Student: The target is a fucose-specific lectin from Aspergillaceae: MSLPTSISGIESGELNALYYARRNGTLARLVAQKAGPEDPKNPKYKVERIELKSEVVDTAIPHISTVAYTQGGKQVRIYYIGYSDKGNKFQLKELCQTDNGPWFDGALNHKKHYISKDSRISAVVAEQQKHLNVFYLDEDETLNVAWVTLGQEAWSNREVYDGKF

The starting minibinder is: DDDDDEDDDEDARRLLRRLEKTFRILFRNRYGDDLSSRRRRRIFRNDRRAGKELIREAVRIATGSDIDLTEEELDELMERLDDVL

Folding the sequences together gives this model.
Amino acid sequence: MSLPTSISGIESGELNALYYARRNGTLARLVAQKAGPEDPKNPKYKVERIELKSEVVDTAIPHISTVAYTQGGKQVRIYYIGYSDKGNKFQLKELCQTDNGPWFDGALNHKKHYISKDSRISAVVAEQQKHLNVFYLDEDETLNVAWVTLGQEAWSNREVYDGKF
Amino acid sequence: DDDDDEDDDEDARRLLRRLEKTFRILFRNRYGDDLSSRRRRRIFRNDRRAGKELIREAVRIATGSDIDLTEEELDELMERLDDVL
């Protein structure tokens, strides 16, 4: 049985949280129970399922990237690969959480950025510009950034590299 | 331990559903979106080697790893996935 191929760690509150896709393809996280991972006496991390409207969230391809930042509260964003609405393409998807509240779908999902079956995802917060950048390969395997100003929903995108991966 | 079998069954069903969706995407990318189901099944049945290659790719994509499938497993998947074309 395969292991998770992608683990993405961020701080949630004052505790580490590791985000991944389970073997069944659903999103989950492992949350530290105490600060300080170095003490071998601290409890093991505890698994939590990630649910949207009381349903687990399915990935199509188990690669993810996560960011955390402060903008109108504590924000967590999970970037993952799902199926398009018609089920005929792979699509870059965003799942959001504010202040440890319920998860909700991100505005990125409305842009319908189709993603290569071989793509990975890398998300980063550019603190000085107040941008959230999400790097991925489109269907032509060209490197793109989808980006938005923190606190806004008006995502843009562009190609960032002339070569192919 | 008391819910391990139920979790394994659910895991298998979710994986199969994802495999079916991914396989359909890969097949249509290779052979086109505008074929009838009958024509797609004919293509799939007429070239079992190509079909098995596509199944291996779908499994790699859905699981994120290169899983060695036995010939028996591939034959079972050939029969299952014929129905989703």

Tutor: All structures and binding outcomes here are computed predictions, not measurements.

Student: The first step is R14L+T63Y. Binder Arg14 rests on target Asn24 and Thr26 and forms a salt bridge with Asp58, while binder Thr63 grazes target Thr5 and Pro62. Is the pair beneficial, detrimental or neutral?

Tutor: Detrimental, by prediction. Leu14 keeps only target Asn24, and Tyr63 adds no contact, so the lost salt bridge is a likely cause. The starting design remains the template, the best design so far, on which each step is built and judged.

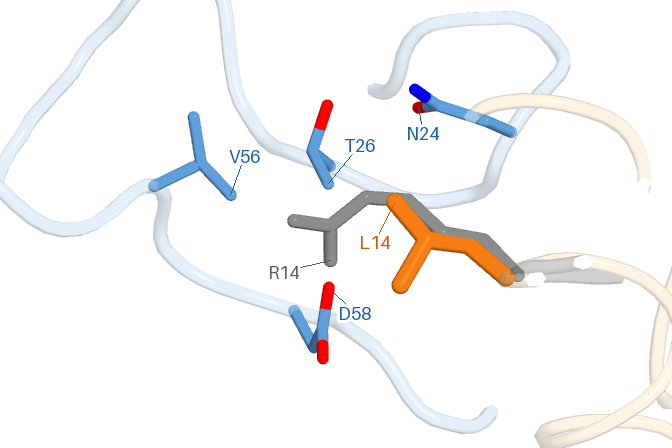
R14L beside target Asn24, Thr26 and Asp58, with the old side chain gray, the new one orange and target residues blue. Here and below, any dashes link polar atoms that lie close in one sampled model; some don't hold up in repeat predictions, and the text doesn't count them.

Student: Binder Leu26 leans on target Lys117, binder Arg60 sits near that lysine and pairs with target Asp118, and binder Ser65 brushes target Ser2. Can L26K+R60G+S65R be regarded as beneficial?

Tutor: No, predicted binding is far worse, with no reliable placement of the binder. Lys26 may repel target Lys117, while Gly60 cannot form the salt bridge and may loosen helix 3.

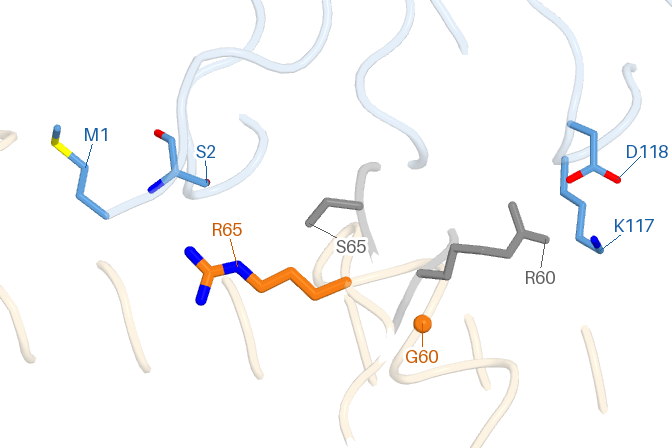
S65R and R60G with target Ser2, Lys117 and Asp118.

Student: In helix 1, binder Arg18 touches target Gly25, hydrogen-bonds to the backbone of Thr59 and Ala60, and bonds through its own backbone to target Tyr83. Binder Ile25 nestles against target Tyr83 and Gly87 through Phe90. What's the outcome of R18L+I25H?

Tutor: A large predicted reduction. Leu18 meets target Ile61 and Phe90 without those hydrogen bonds, and His25 keeps only target Tyr83 and Gly87. Binder Lys21 also takes over target Asp58 from binder Arg14, suggesting that the helix shifts.

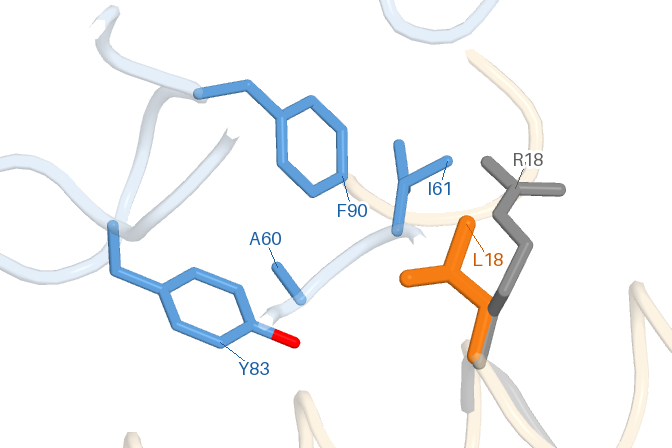
R18L with target Ile61, Tyr83 and Phe90, the old binder laid onto the new pose.

Student: R18G+E57V replaces the same arginine along with binder Glu57, which forms a salt bridge from helix 3 to target Lys117. Which label fits?

Tutor: Strongly detrimental in the prediction, and no trustworthy pose emerges. Glycine may destabilize helix 1, and valine has no charge to offer the lysine.

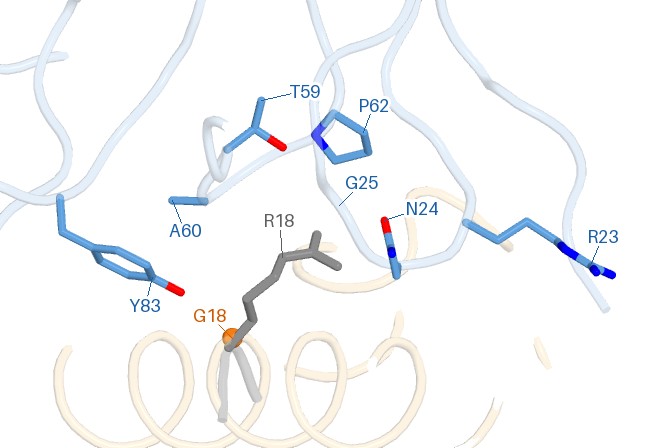
R18G with target Gly25, Thr59, Ala60 and Tyr83, the variant laid onto the earlier design's pose.

Student: R14Y+T22S+L26V changes the binder's partners for target Asp58 and Lys117, plus binder Thr22, which hydrogen-bonds to target Tyr83 and touches Phe90. Does it benefit engagement?

Tutor: No, it is predicted to be much worse. Tyr14 lies against target Asn24, Thr26, Val56 and Asp58, but without a salt bridge. Ser22 loses the hydrogen bond and Val26 has no lasting contact, so the smaller side chains probably fill the interface poorly.

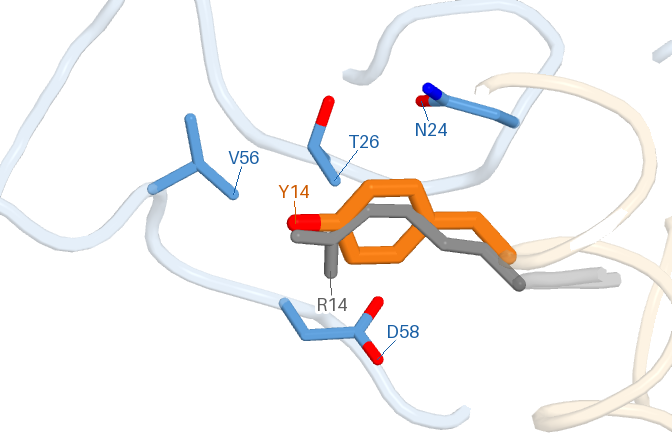
R14Y with target Asn24, Thr26, Val56 and Asp58.

Student: Binder Glu57 pairs with target Lys117, and binder Ala62 skims target Ala60 and Pro62. What does E57K+A62S do to binding?

Tutor: It reduces predicted binding. Lys57 loses steady contact with the target, while Ser62 sits much as alanine does. Reversing the charge opposite a lysine is the likelier cause.

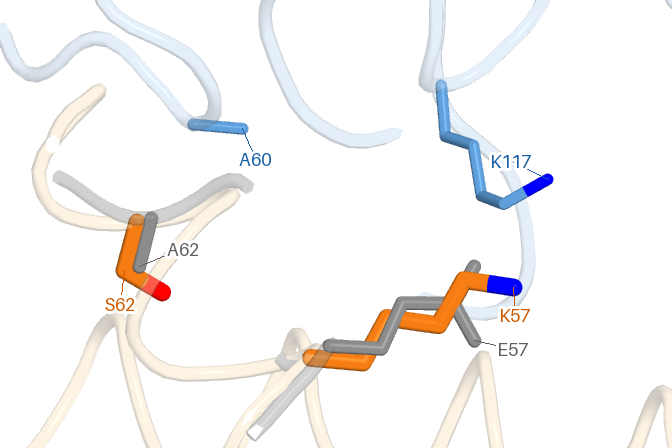
A62S and E57K with target Ala60 and Lys117.

Student: R18G+R60L+G64A replaces the binder arginines facing target Thr59 and Asp118, and a loop glycine lightly touching target Thr5 and Pro62. Beneficial, detrimental or neutral?

Tutor: Detrimental, as modelled. Ala64 settles onto target Thr5 and Pro62, but Gly18 keeps only its backbone bond to target Tyr83, and Leu60 disengages. The added packing apparently cannot repay the lost polar contacts.

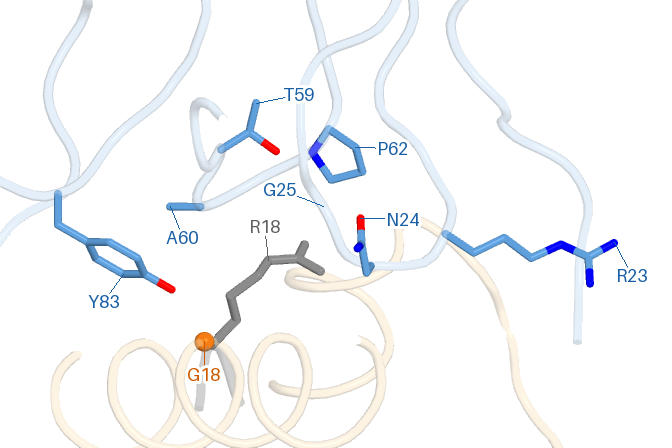
R18G with target Gly25, Thr59, Ala60 and Tyr83.

Student: Binder Asp11 hydrogen-bonds to target Asn24, binder Glu57 pairs with target Lys117, and binder Asp66 has no stable partner on the target. Is D11R+E57R+D66S beneficial?

Tutor: No, the prediction is far worse and leaves the pose uncertain. The new arginines may be repelled by target Arg22 and Lys117, though there are no dependable contacts to confirm that.

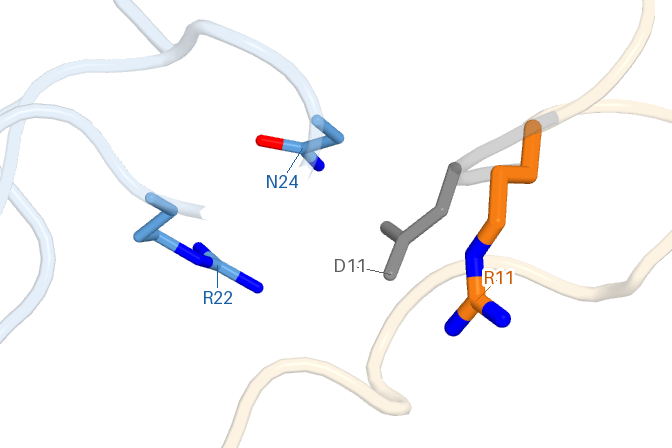
D11R with target Arg22 and Asn24.

Student: Binder Arg14 and Arg60 pair with target Asp58 and Asp118, and binder Ile61 presses on the target's own Ile61 and Lys117. What's the outcome of R14K+R60K+I61F?

Tutor: A large drop in predicted binding. Lys14 touches only target Val56, Lys60 holds nothing steadily, and Phe61 extends to target Asp118. Charge alone seems insufficient to keep the salt bridges, although the bulky ring could also be disturbing them.

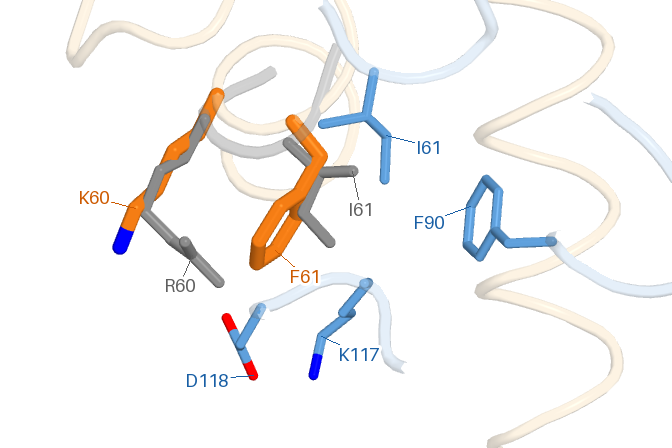
I61F and R60K with target Ile61, Phe90, Lys117 and Asp118.

Student: D11E+T63F lengthens the binder's acidic partner for target Asn24 and replaces its threonine near target Thr5 and Pro62. How would you label this step?

Tutor: Detrimental to computed binding. Glu11 keeps the hydrogen bond but not the packing, and Phe63 only grazes target Arg23. Binder Leu15 gains target Asn24, but binder Arg14 and Arg18 shed contacts, perhaps because helix 1 is nudged aside.

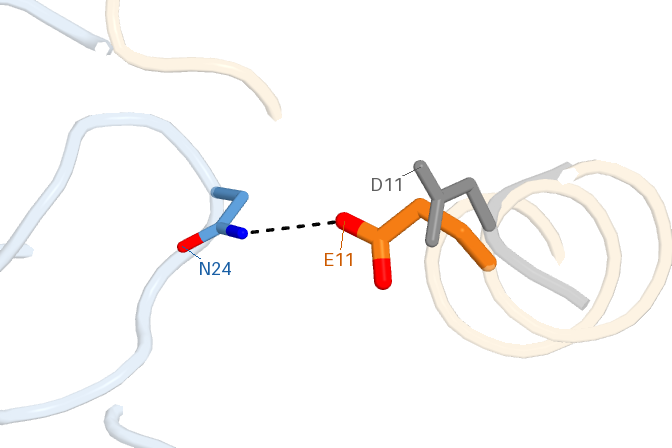
D11E with target Asn24, the old binder laid onto the new pose.

Student: Binder Arg18 bonds to target Thr59, Ala60 and Tyr83, while binder Asn29, further along helix 1, has no regular contact. Can R18N+N29Q be regarded as beneficial?

Tutor: Yes, it is predicted to be beneficial, and both substitutions enter the template. Asn18 keeps the hydrogen bonds to the target's Thr59 backbone and Tyr83, and now also packs against that tyrosine. Gln29 just reaches target Lys117. A compact amide plausibly fits position 18 better, while offering side-chain hydrogen bonding that leucine and glycine lack.

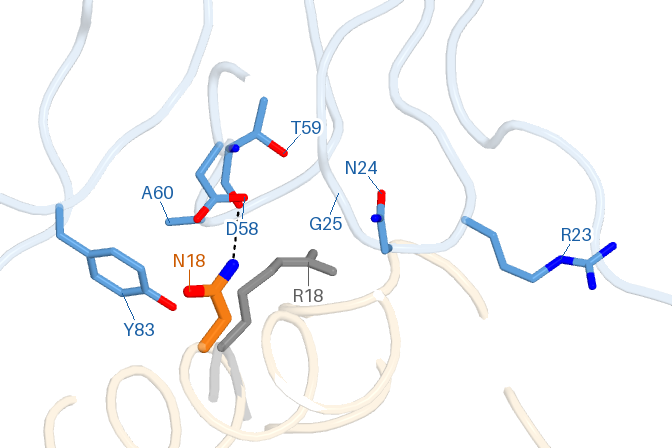
R18N with target Thr59, Ala60 and Tyr83.

Student: In this template, binder Arg14 touches target Thr26 and pairs with Asp58, while binder Leu26 and Glu57 engage target Lys117. What comes of R14S+L26Y+E57F?

Tutor: A steep predicted reduction, without a credible pose. Neither salt bridge can form, and the aromatic rings may crowd the target lysine.

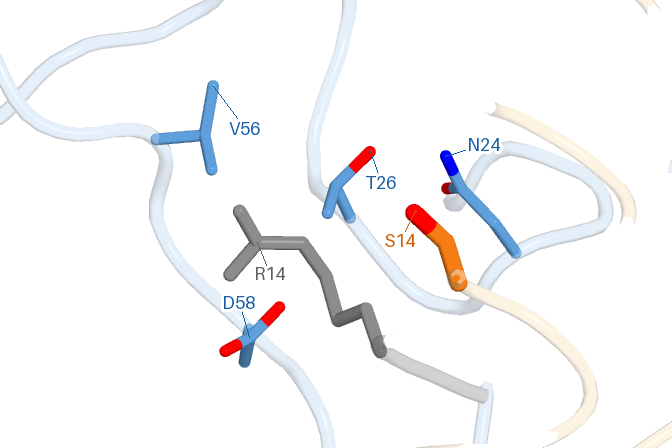
R14S with target Thr26, Val56 and Asp58.

Student: N18R+D47N restores arginine where binder Asn18 holds target Thr59 and Tyr83, and changes binder Asp47, a loop residue without steady target contact. Beneficial, detrimental or neutral?

Tutor: Detrimental, the prediction says. Arg18 bonds to the backbone of target Asn24 and Thr59 and keeps the bond to Tyr83, but loses the packing there. Asn47 stays out of contact, so this step supports asparagine at 18 as the source of the earlier gain.

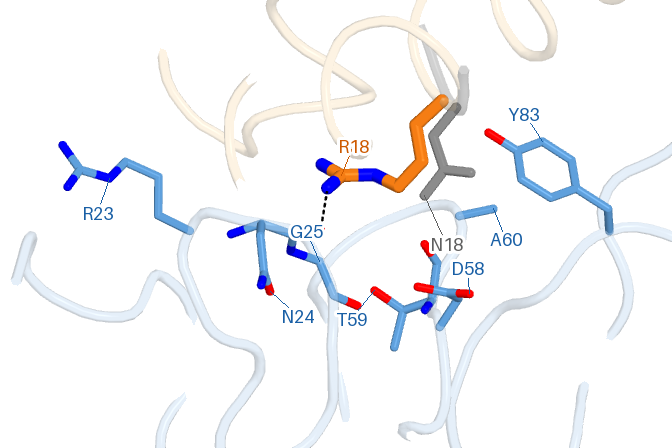
N18R with target Asn24, Thr59 and Tyr83.

Student: Binder Ile25 covers the target patch around Tyr83 and Phe90, binder Ile61 meets target Ile61 and Lys117, and binder Ser65 now skims target Thr5. Does I25N+I61F+S65Q help engagement?

Tutor: No, it is expected to be highly detrimental, and the binder cannot be placed with confidence. Polar Asn25 probably suits that aromatic patch poorly, and Phe61 may be too large.

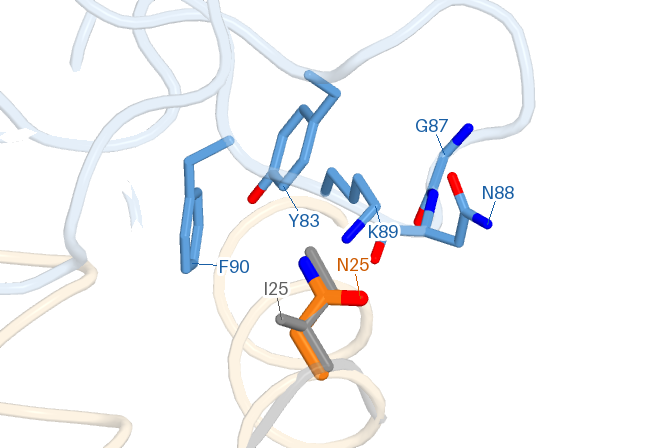
I25N with target Tyr83 and Gly87 through Phe90, the variant laid onto the earlier design's pose.

Student: Binder Asp11 bonds to and rests on target Asn24, and binder Gln29 brushes target Lys117. What's the binding outcome of D11A+Q29Y?

Tutor: A large computed reduction. Ala11 scarcely reaches target Asn24, and Tyr29 makes only glancing contact with target Phe90 and Glu139. Losing the aspartate's hydrogen bond and charge is a plausible cause, but the tyrosine may contribute.

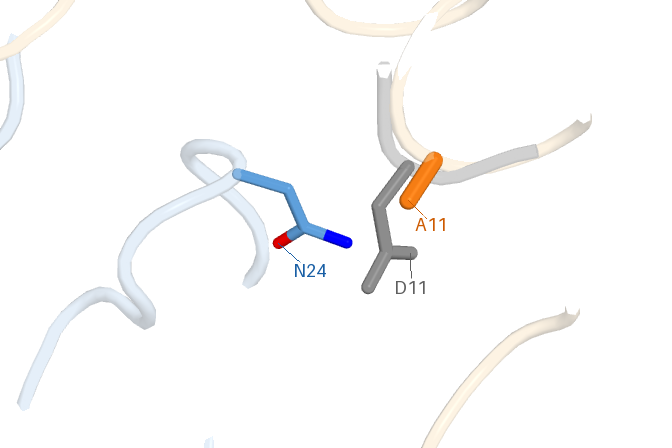
D11A with target Asn24.

Student: I25L+A62L alters binder Ile25, on target Tyr83 and Gly87 through Phe90, and binder Ala62, at the edge of target Ala60 and Pro62. Which label applies?

Tutor: Detrimental, as predicted binding falls. Leu25 lets go of target Tyr83 and Gly87, and Leu62 gains nothing. Binder Asn18 and Leu26 also lose target Thr59 and Lys117, respectively. Shape seems to matter at 25, though the extra bulk at 62 could also move the helices.

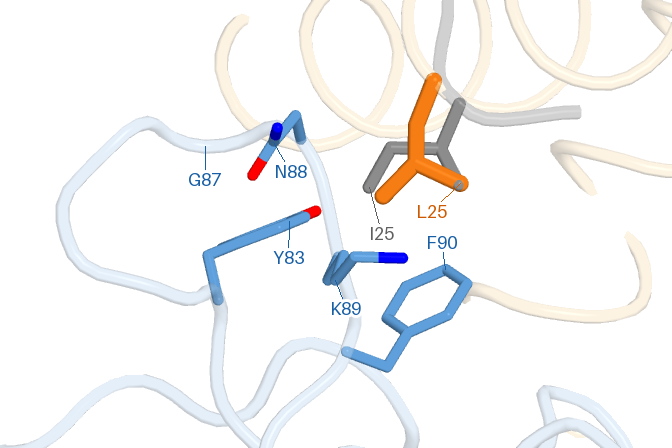
I25L with target Tyr83 and Gly87 through Phe90.

Student: Binder Glu6, in the N-terminal loop, has no settled contact. Binder Ile61 rests on target Ile61 and Lys117, and binder Ser65 grazes target Thr5. Is E6F+I61V+S65V beneficial?

Tutor: Yes, predicted binding improves, and this becomes the template. Phe6 lies against target Arg22, Val47 and Arg49, Val61 keeps the isoleucine's partners, and Val65 meets target Arg23. The backbone of binder Asp5 now bonds to target Arg49, and binder Leu15 reaches target Asn24, although binder Arg14 leaves target Thr26. Aromatic rings sit well against arginines, so a wider interface probably explains the gain, but no substitution can be credited alone.

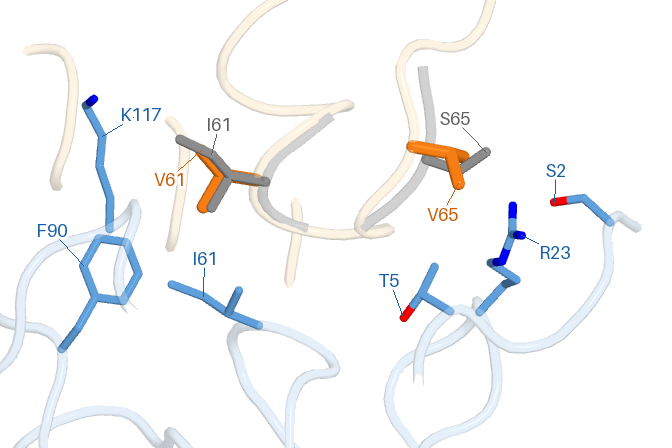
I61V and S65V with target Thr5, Arg23, Ile61 and Lys117.

Student: Which design is best overall?

Tutor: This template, carrying E6F+R18N+N29Q+I61V+S65V. It is predicted to bind far better than the start, with a confidently modelled interface: DDDDDFDDDEDARRLLRNLEKTFRILFRQRYGDDLSSRRRRRIFRNDRRAGKELIREAVRVATGVDIDLTEEELDELMERLDDVL

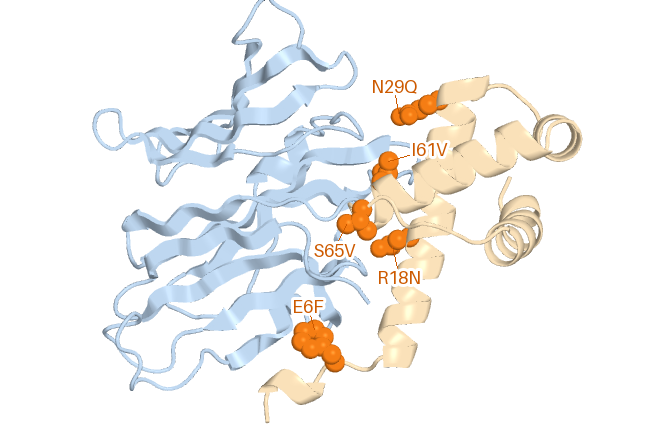
The final complex, with the target pale blue, the binder pale orange and side chains that differ from the start as orange spheres.

Student: What does this target want from a binder?

Tutor: Along binder helix 1, the predictions favor aspartate at 11 for target Asn24 and Arg22, arginine at 14 for target Asp58, and a compact amide at 18 for the target's Thr59 backbone and Tyr83. They favor threonine at 22 and isoleucine at 25 against target Tyr83 and Phe90.

Around target Lys117 and Asp118, they favor binder Leu26, acidic Glu57, basic Arg60 and a modest aliphatic side chain at 61. At the edges, binder Phe6 and Val65 add packing against target arginines.

They disfavor removing or reversing the paired charges, putting glycine in the helices, making position 25 polar, and adding bulk at 61 to 63. Even conservative swaps at 11, 14, 22, 25 and 60 accompany predicted losses. Since every step combines substitutions, these preferences for individual positions remain inferences.